Scientist: The target is a molybdenum-pterin-binding protein from the Terrabacteria group: MKLSAGNQFAGTVAKVSEGAVNGIVSIDVNGTIVSSTISMSAIRELGLEPGKKAYAVVKATDVMVGRGEHLALSARTDNVREHHPEKI

The starting nanobody, numbered sequentially, is: QVQLQESGGGLVQAGGSLRLSCAASGRTSSIVYMGWFRQAPGKEREFVATILLSTGKPYYTDSVKGRFTISRDNAKNTVYLQMNSLKPDDTAVYYCAALDPSSGSVRLPSMYAYWGQGTQVTVSS

This is the structural model for those sequences.
């Protein structure tokens, strides 16, 4: 498979959070977690499970640049308490 | 619904060693990393070490590399911090923390959803 001038980060699958149609794959890239939502069929086809090697692949044009100590790259940084699955 | 309990803190002379333990209980299956932060009086809580539970891959802050070793025992849901060659600057309350799946740096305290109550480590000269 050939990818155009993209960013390819080698990492380790940290977790797969399965859903009915899609799952969330969290990849540890040297202490940075990159998360991707992909279909459950892709997860099964690629054999993704915790501990497996995988790449986080991001098109260069999809990468945003920010500066500052307080930049939040997504709205999830303070996921306040749920009474649901997190109680685990 | 994860509880973390630290143990193993205490008073030790400079150059000495301590081993901290942190046992996780409750719904631990969601936890991806477990690690240690520390906070000295008047300072912000700072990252010490964390470990990816699935592989055992560790990460350390620079000031402890070569002196501290983090390890895990998944059968006991426990992580350990072996602290060697302790210095007075290592004096702090050490907190165990556990990370649910999230995006961002595993070195940031804000990434960790669960925290222990802390254990005091005091290194005298």

Colleague: Every structure and outcome here is computed, with nothing measured in a lab.

Scientist: Do Val32Met, Leu52Phe and Tyr59Phe give the target a stronger partner than the starting design?

Colleague: No, a weaker one is predicted, so the start remains the running best. Originally, binder Val32 and Leu52 both rest on target Ala14, and Tyr59 hydrogen-bonds to target Asp28 and the Gly31 backbone. Phenylalanine lacks that hydroxyl, but the variant has no reliable pose to show which change matters.

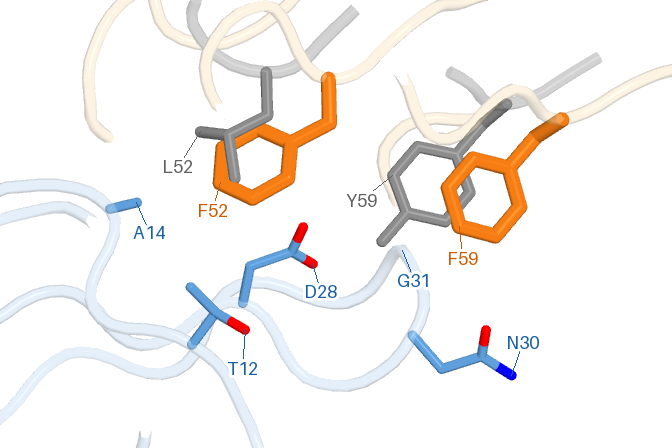
Tyr59Phe and Leu52Phe near target Ala14, Asp28 and Gly31, with old side chains gray, new ones orange and target residues blue. Throughout, dashed lines are the polar contacts of just the one model drawn; the description keeps to bonds found in a majority of the models.

Scientist: How does Thr55Val rank against the running best?

Colleague: Above it in the predictions, so it carries forward. In CDR2, threonine only grazes target Thr12 and Gly51, whereas valine packs against them, suggesting this spot prefers a methyl to a hydroxyl. Binder Asp100 also gains a salt bridge to target Lys15, while binder Ser29 loses its backbone bond there.

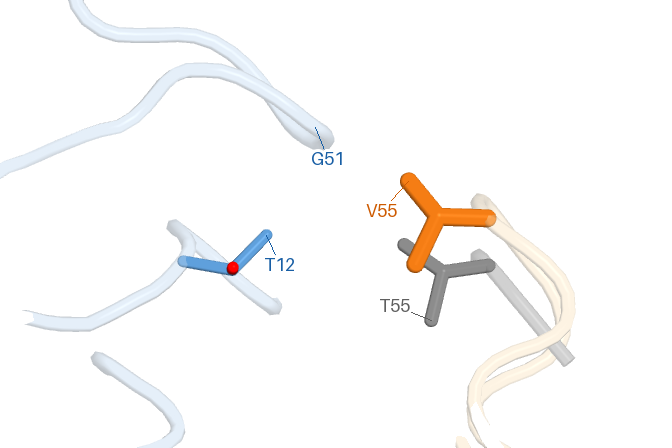
Thr55Val beside target Thr12 and Gly51.

Scientist: Is the Ser30Gln, Val32Ala, Val106Gln version a better binder?

Colleague: No, it is predicted to be far poorer. Binder Ser30 hardly contributes contact, but Val32 packs against target Ala14 and Lys15, and Val106 against Gly31 and Ile33. Losing that nonpolar packing may hurt, though the new pose is too uncertain to tell.

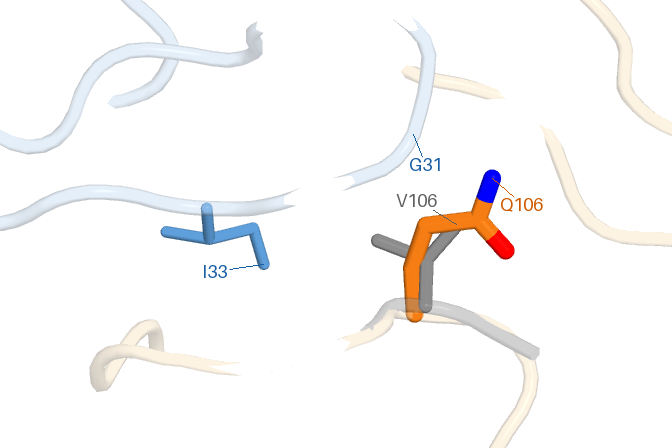
Val106Gln near target Gly31 and Ile33.

Scientist: Is Ser103Ile with Val106Glu worth synthesizing for tighter binding?

Colleague: No, predicted binding is much worse, with no dependable pose. Isoleucine cannot make the side-chain hydrogen bond that binder Ser103 initially offers target Ser35, and glutamate would put a charge against the target's greasy Ile33.

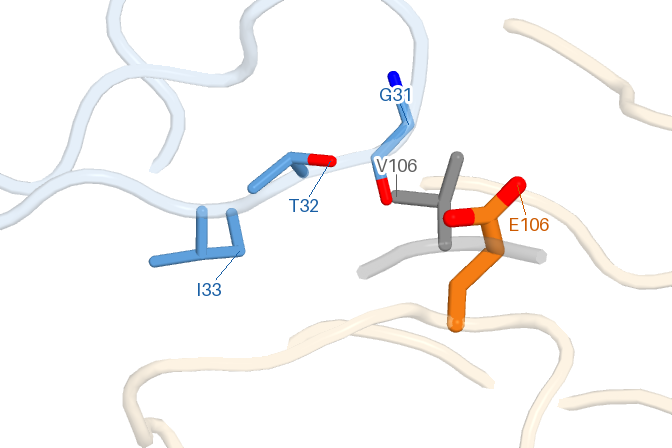
Val106Glu near target Gly31, Thr32 and Ile33.

Scientist: Would Val32Asn, Gly104Leu and Ser105Tyr make a stronger partner?

Colleague: No, a much weaker one is expected, and its placement is unresolved. Binder Gly104 pairs backbone to backbone with target Ile33, and Ser105 skims target Gly31 and Thr32. Larger residues might crowd this stretch of CDR3, while asparagine makes CDR1's packing site polar.

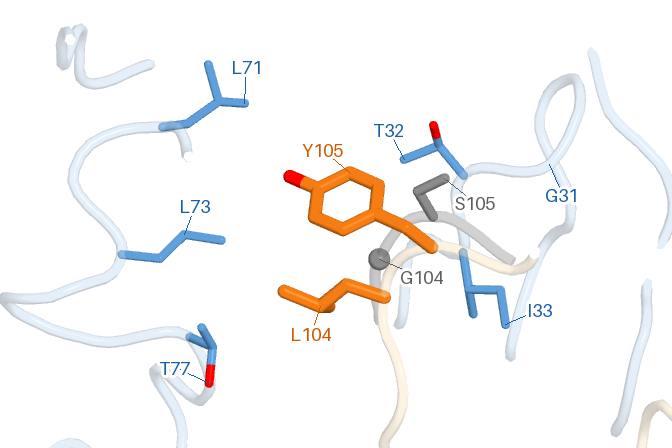
Ser105Tyr and Gly104Leu near target Gly31, Thr32 and Ile33.

Scientist: Where does the next step, Ser102Ile, Met111Trp and Ala113Asp, rank?

Colleague: Above the running best, by prediction, and all three are kept. These CDR3 positions previously make little contact. In a shifted pose, Ile102's backbone hydrogen-bonds to target Ser26, Trp111 lies against target Ser74 and Arg76, and Asp113 forms a salt bridge with Arg76. An aromatic ring and a carboxylate both suit arginine, but no single substitution can take the credit.

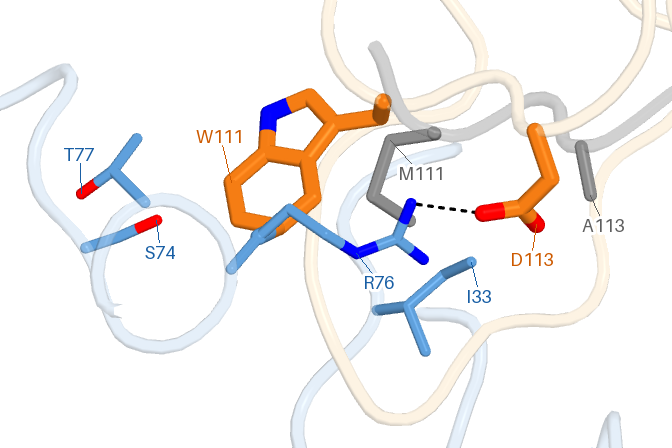
Met111Trp and Ala113Asp near target Ser74 and Arg76.

Scientist: Does Asp100Tyr with Trp111Asp make a better binder?

Colleague: No, a far poorer one in the model. The pose shifts, and binder position 100 trades its salt bridge with target Lys15 for packing. Position 111 does the reverse at target Arg76. Apparently the new charge pair cannot make up for what is lost.

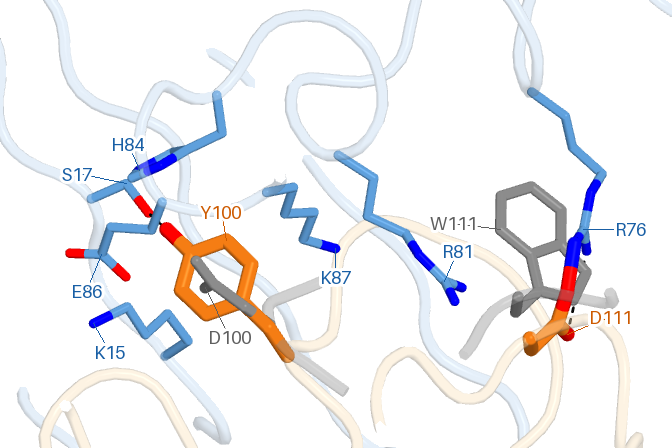
Trp111Asp and Asp100Tyr near target Lys15 and Arg76.

Scientist: Is Gly104Ala with Asp113Ser worth making?

Colleague: No, it is predicted to bind worse. Alanine keeps the backbone bond to target Ile33 and adds packing, but serine gives up the salt bridge to target Arg76, and the pose moves. Either change could be responsible.

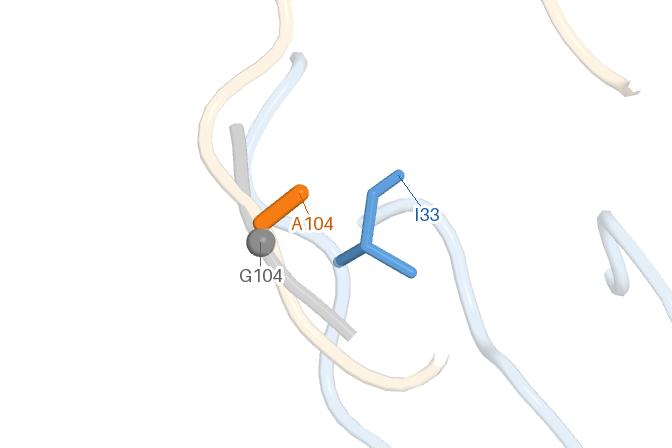
Gly104Ala beside target Ile33.

Scientist: Does Gly104Phe alone give a stronger partner?

Colleague: No, a far weaker one is predicted, with no trustworthy pose. Glycine brings the binder's backbone right up to target Ile33, so I infer that a bulky ring does not fit that arrangement.

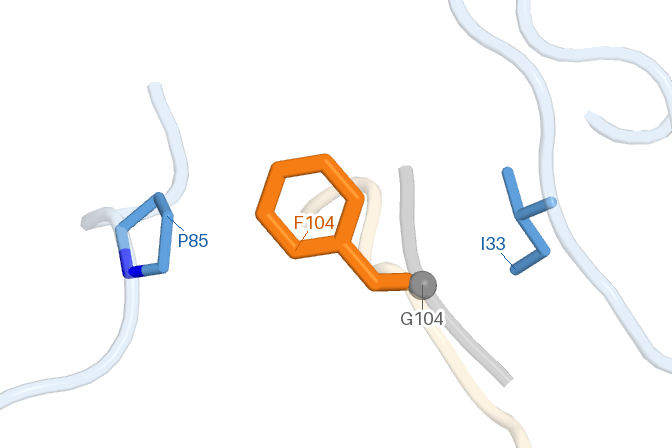
Gly104Phe with target Ile33 and Pro85.

Scientist: How should Leu52Asn with Arg107Lys be ranked?

Colleague: Far below the running best in predicted binding. Binder Leu52 packs on target Thr12 and Ala14, while the polar asparagine merely brushes Ala14. Lysine keeps the charge at binder position 107 but loses arginine's hydrogen bond to the target's Asn30 backbone, and the pose shifts.

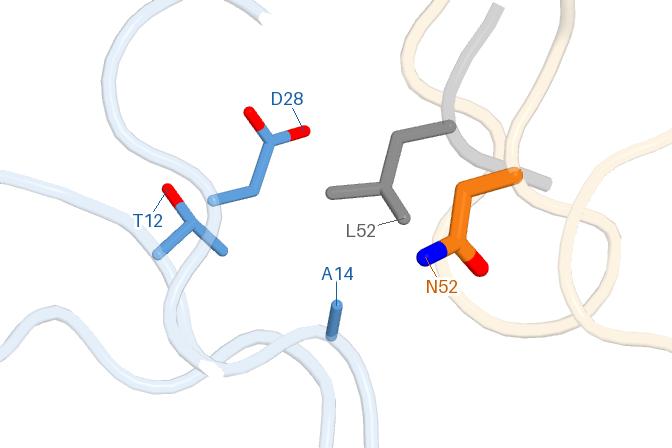
Leu52Asn near target Thr12, Ala14 and Asp28.

Scientist: Is the version with Asp100Tyr, Tyr112Ile and Asp113Val better?

Colleague: No, it is computed to be much poorer and cannot be placed reliably. Binder Tyr112 only grazes target Arg76, but the aspartates form salt bridges to target Lys15 and Arg76. Removing those charges is a plausible cause.

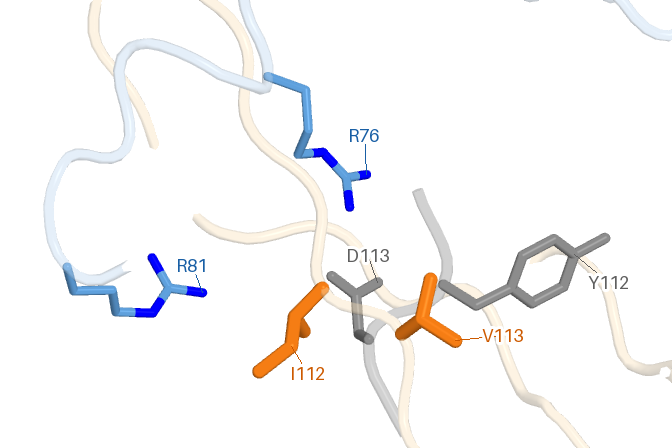
Asp113Val and Tyr112Ile, laid onto the earlier design's pose, near target Arg76 and Arg81.

Scientist: Is Leu108Arg worth synthesizing?

Colleague: Probably not; predicted binding is about the same, so leucine stays. Neither side chain makes lasting contact with the target, which may explain why such a different residue is tolerated.

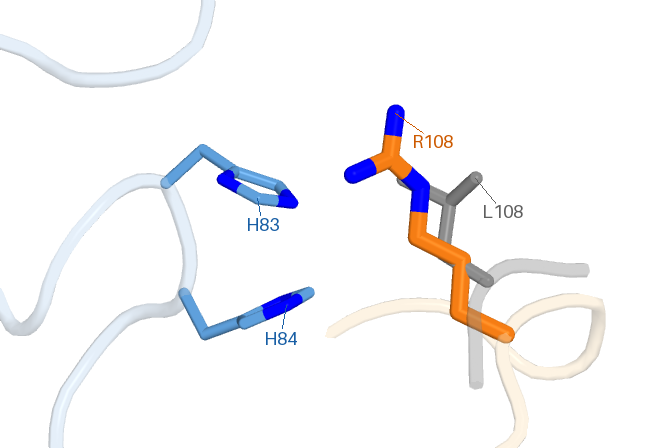
Leu108Arg with target His83 and His84.

Scientist: Do Ser54Val and Ser103Asp give a stronger partner?

Colleague: Yes, the predictions say so, and this becomes the running best. Both binder serines make only glancing contact beforehand. Val54 now packs against target Pro50 and Gly51, and Asp103 lies against target Arg76 in a salt bridge. Each suits its surroundings, one nonpolar and one positive, though their contributions are not separated.

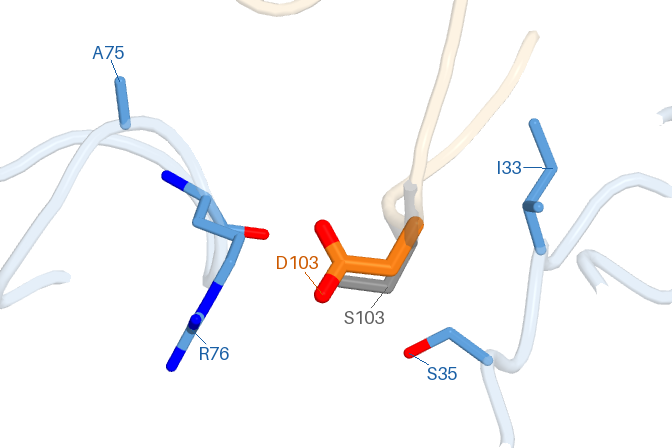
Ser103Asp near target Ser35, Ala75 and Arg76.

Scientist: Where do Leu52Phe, Asp103Ser and Gly104Pro together rank?

Colleague: Far lower in the predictions, without a credible pose. Serine removes the charge facing target Arg76, proline has no backbone NH to offer target Ile33, and phenylalanine may be too bulky against target Thr12 and Ala14. Any of these could contribute.

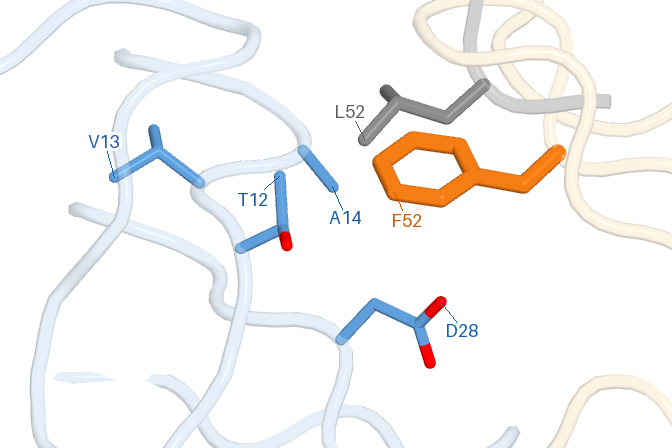
Leu52Phe near target Thr12, Ala14 and Asp28.

Scientist: Is Leu52Arg with Ile102Met a better binder?

Colleague: No, it is predicted to be far poorer, despite new contacts. Arginine hydrogen-bonds to target Thr12 and forms a salt bridge with Asp28. Methionine keeps the backbone bond to target Ser26 and adds packing on Ile24. However, binder Leu52, Val32 and Tyr33 all lose their packing on target Ala14, which may outweigh those gains.

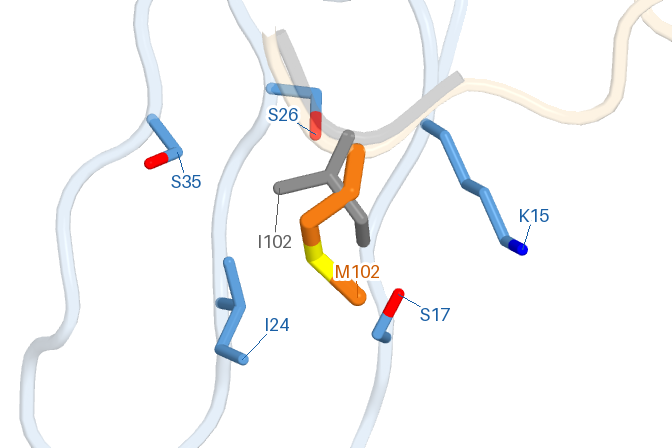
Ile102Met near target Ile24 and Ser26.

Scientist: Would Tyr59His with Arg107Thr be worth making?

Colleague: No, weaker binding is expected. Histidine still hydrogen-bonds to target Asp28 but loses tyrosine's hold on Gly31, and threonine drops the bond to the target's Asn30 backbone. The shorter side chains seem to cover this loop less well.

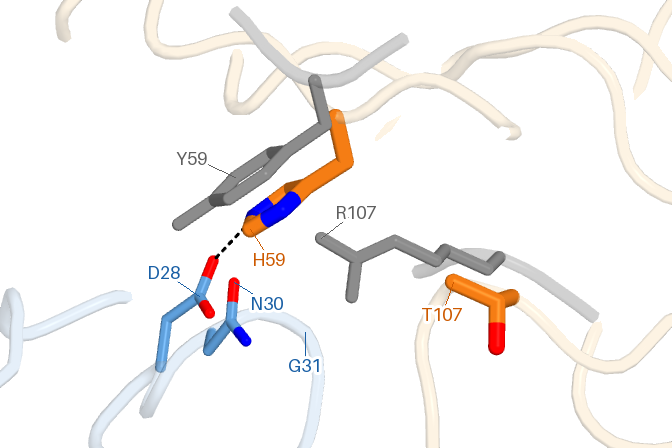
Tyr59His and Arg107Thr near target Asp28, Asn30 and Gly31.

Scientist: Do Tyr33Lys and Leu108Arg make a stronger partner?

Colleague: No, a much weaker one is modelled, in a different pose. Binder Tyr33 packs on target Ala14 and Ile33 and hydrogen-bonds to Asp28. Lysine retains the Ile33 contact and bonds to the target's Gly31 backbone instead. Leu108Arg again makes no steady contact and is neutral in its earlier step, so Tyr33Lys is the likely cause.

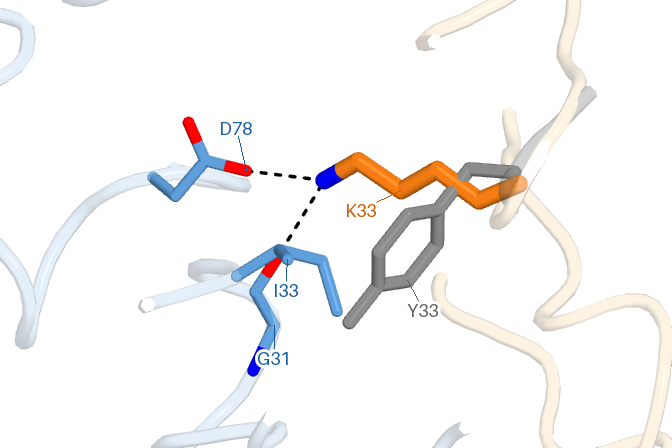
Tyr33Lys, with the old binder laid onto the new pose, near target Gly31, Ile33 and Asp78.

Scientist: How does the Val32Ala, Val55Thr, Trp111Asn variant rank?

Colleague: Below the running best, as predicted binding goes. Alanine barely reaches target Ala14, threonine loosens the packing on Thr12 and Gly51, and asparagine lets go of Arg76. Each gives up nonpolar surface, consistent with the earlier gain from Thr55Val.

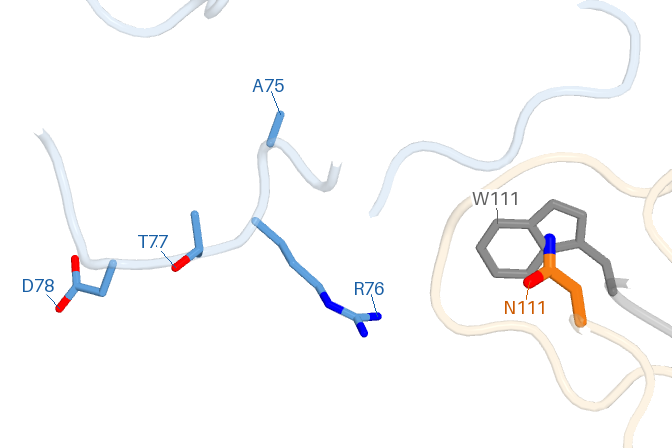
Trp111Asn near target Ala75, Arg76 and Thr77.

Scientist: Is the Val54Leu, Tyr59His, Ile102Gln version a better binder?

Colleague: No, it is predicted to be poorer, in a shifted pose. Leucine keeps target Pro50 but loses Gly51, and histidine lacks the bond to the target's Gly31 backbone. Glutamine preserves the backbone bond to target Ser26 and adds packing on Ile24, apparently without compensating.

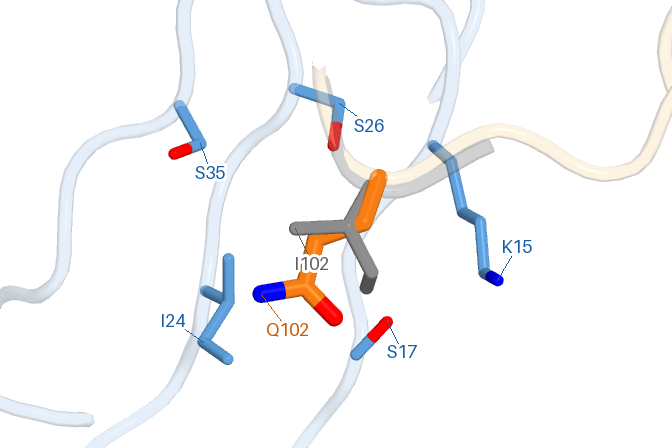
Ile102Gln near target Ile24 and Ser26.

Scientist: Which design is best overall?

Colleague: The one carrying Ser54Val, Thr55Val, Ser102Ile, Ser103Asp, Met111Trp and Ala113Asp. It has a confidently modelled interface and is predicted to bind far better than the start: QVQLQESGGGLVQAGGSLRLSCAASGRTSSIVYMGWFRQAPGKEREFVATILLVVGKPYYTDSVKGRFTISRDNAKNTVYLQMNSLKPDDTAVYYCAALDPIDGSVRLPSWYDYWGQGTQVTVSS

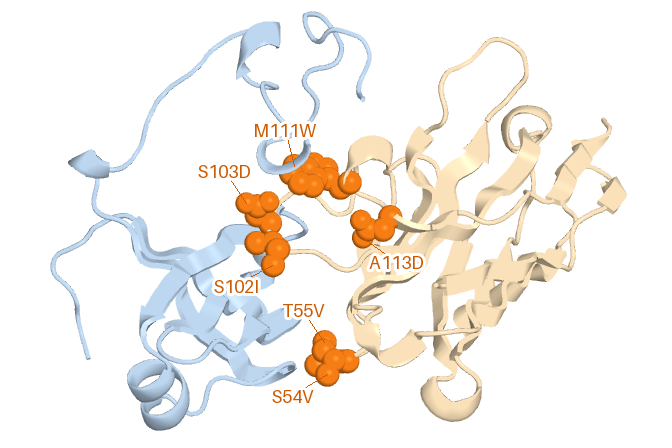
The final complex, with the target pale blue, the binder pale orange and side chains that differ from the start as orange spheres.

Scientist: So what does this target want from a binder?

Colleague: The predictions favor nonpolar packing by binder Val32, Leu52, Val54 and Val55 across target Thr12, Ala14, Pro50 and Gly51. They favor tyrosines at binder positions 33 and 59, combining ring packing with hydrogen bonds to target Asp28, and Arg107 reaching the target's Asn30 backbone. In CDR3, Gly104 and Val106 pair with the backbone of target Ile33 and Gly31, while Ile102's backbone meets Ser26. Binder Asp100 complements target Lys15, and Asp103 and Trp111 engage target Arg76. Asp113 remains, though without a steady contact in the final model.

The predictions argue against bulk at binder position 104, polar replacements for the packing residues, and removing the aspartates that face positive charges, even when new contacts appear in exchange. Most of these preferences are inferred from combined substitutions, so the clearest evidence is for valine at 55 and against phenylalanine at 104.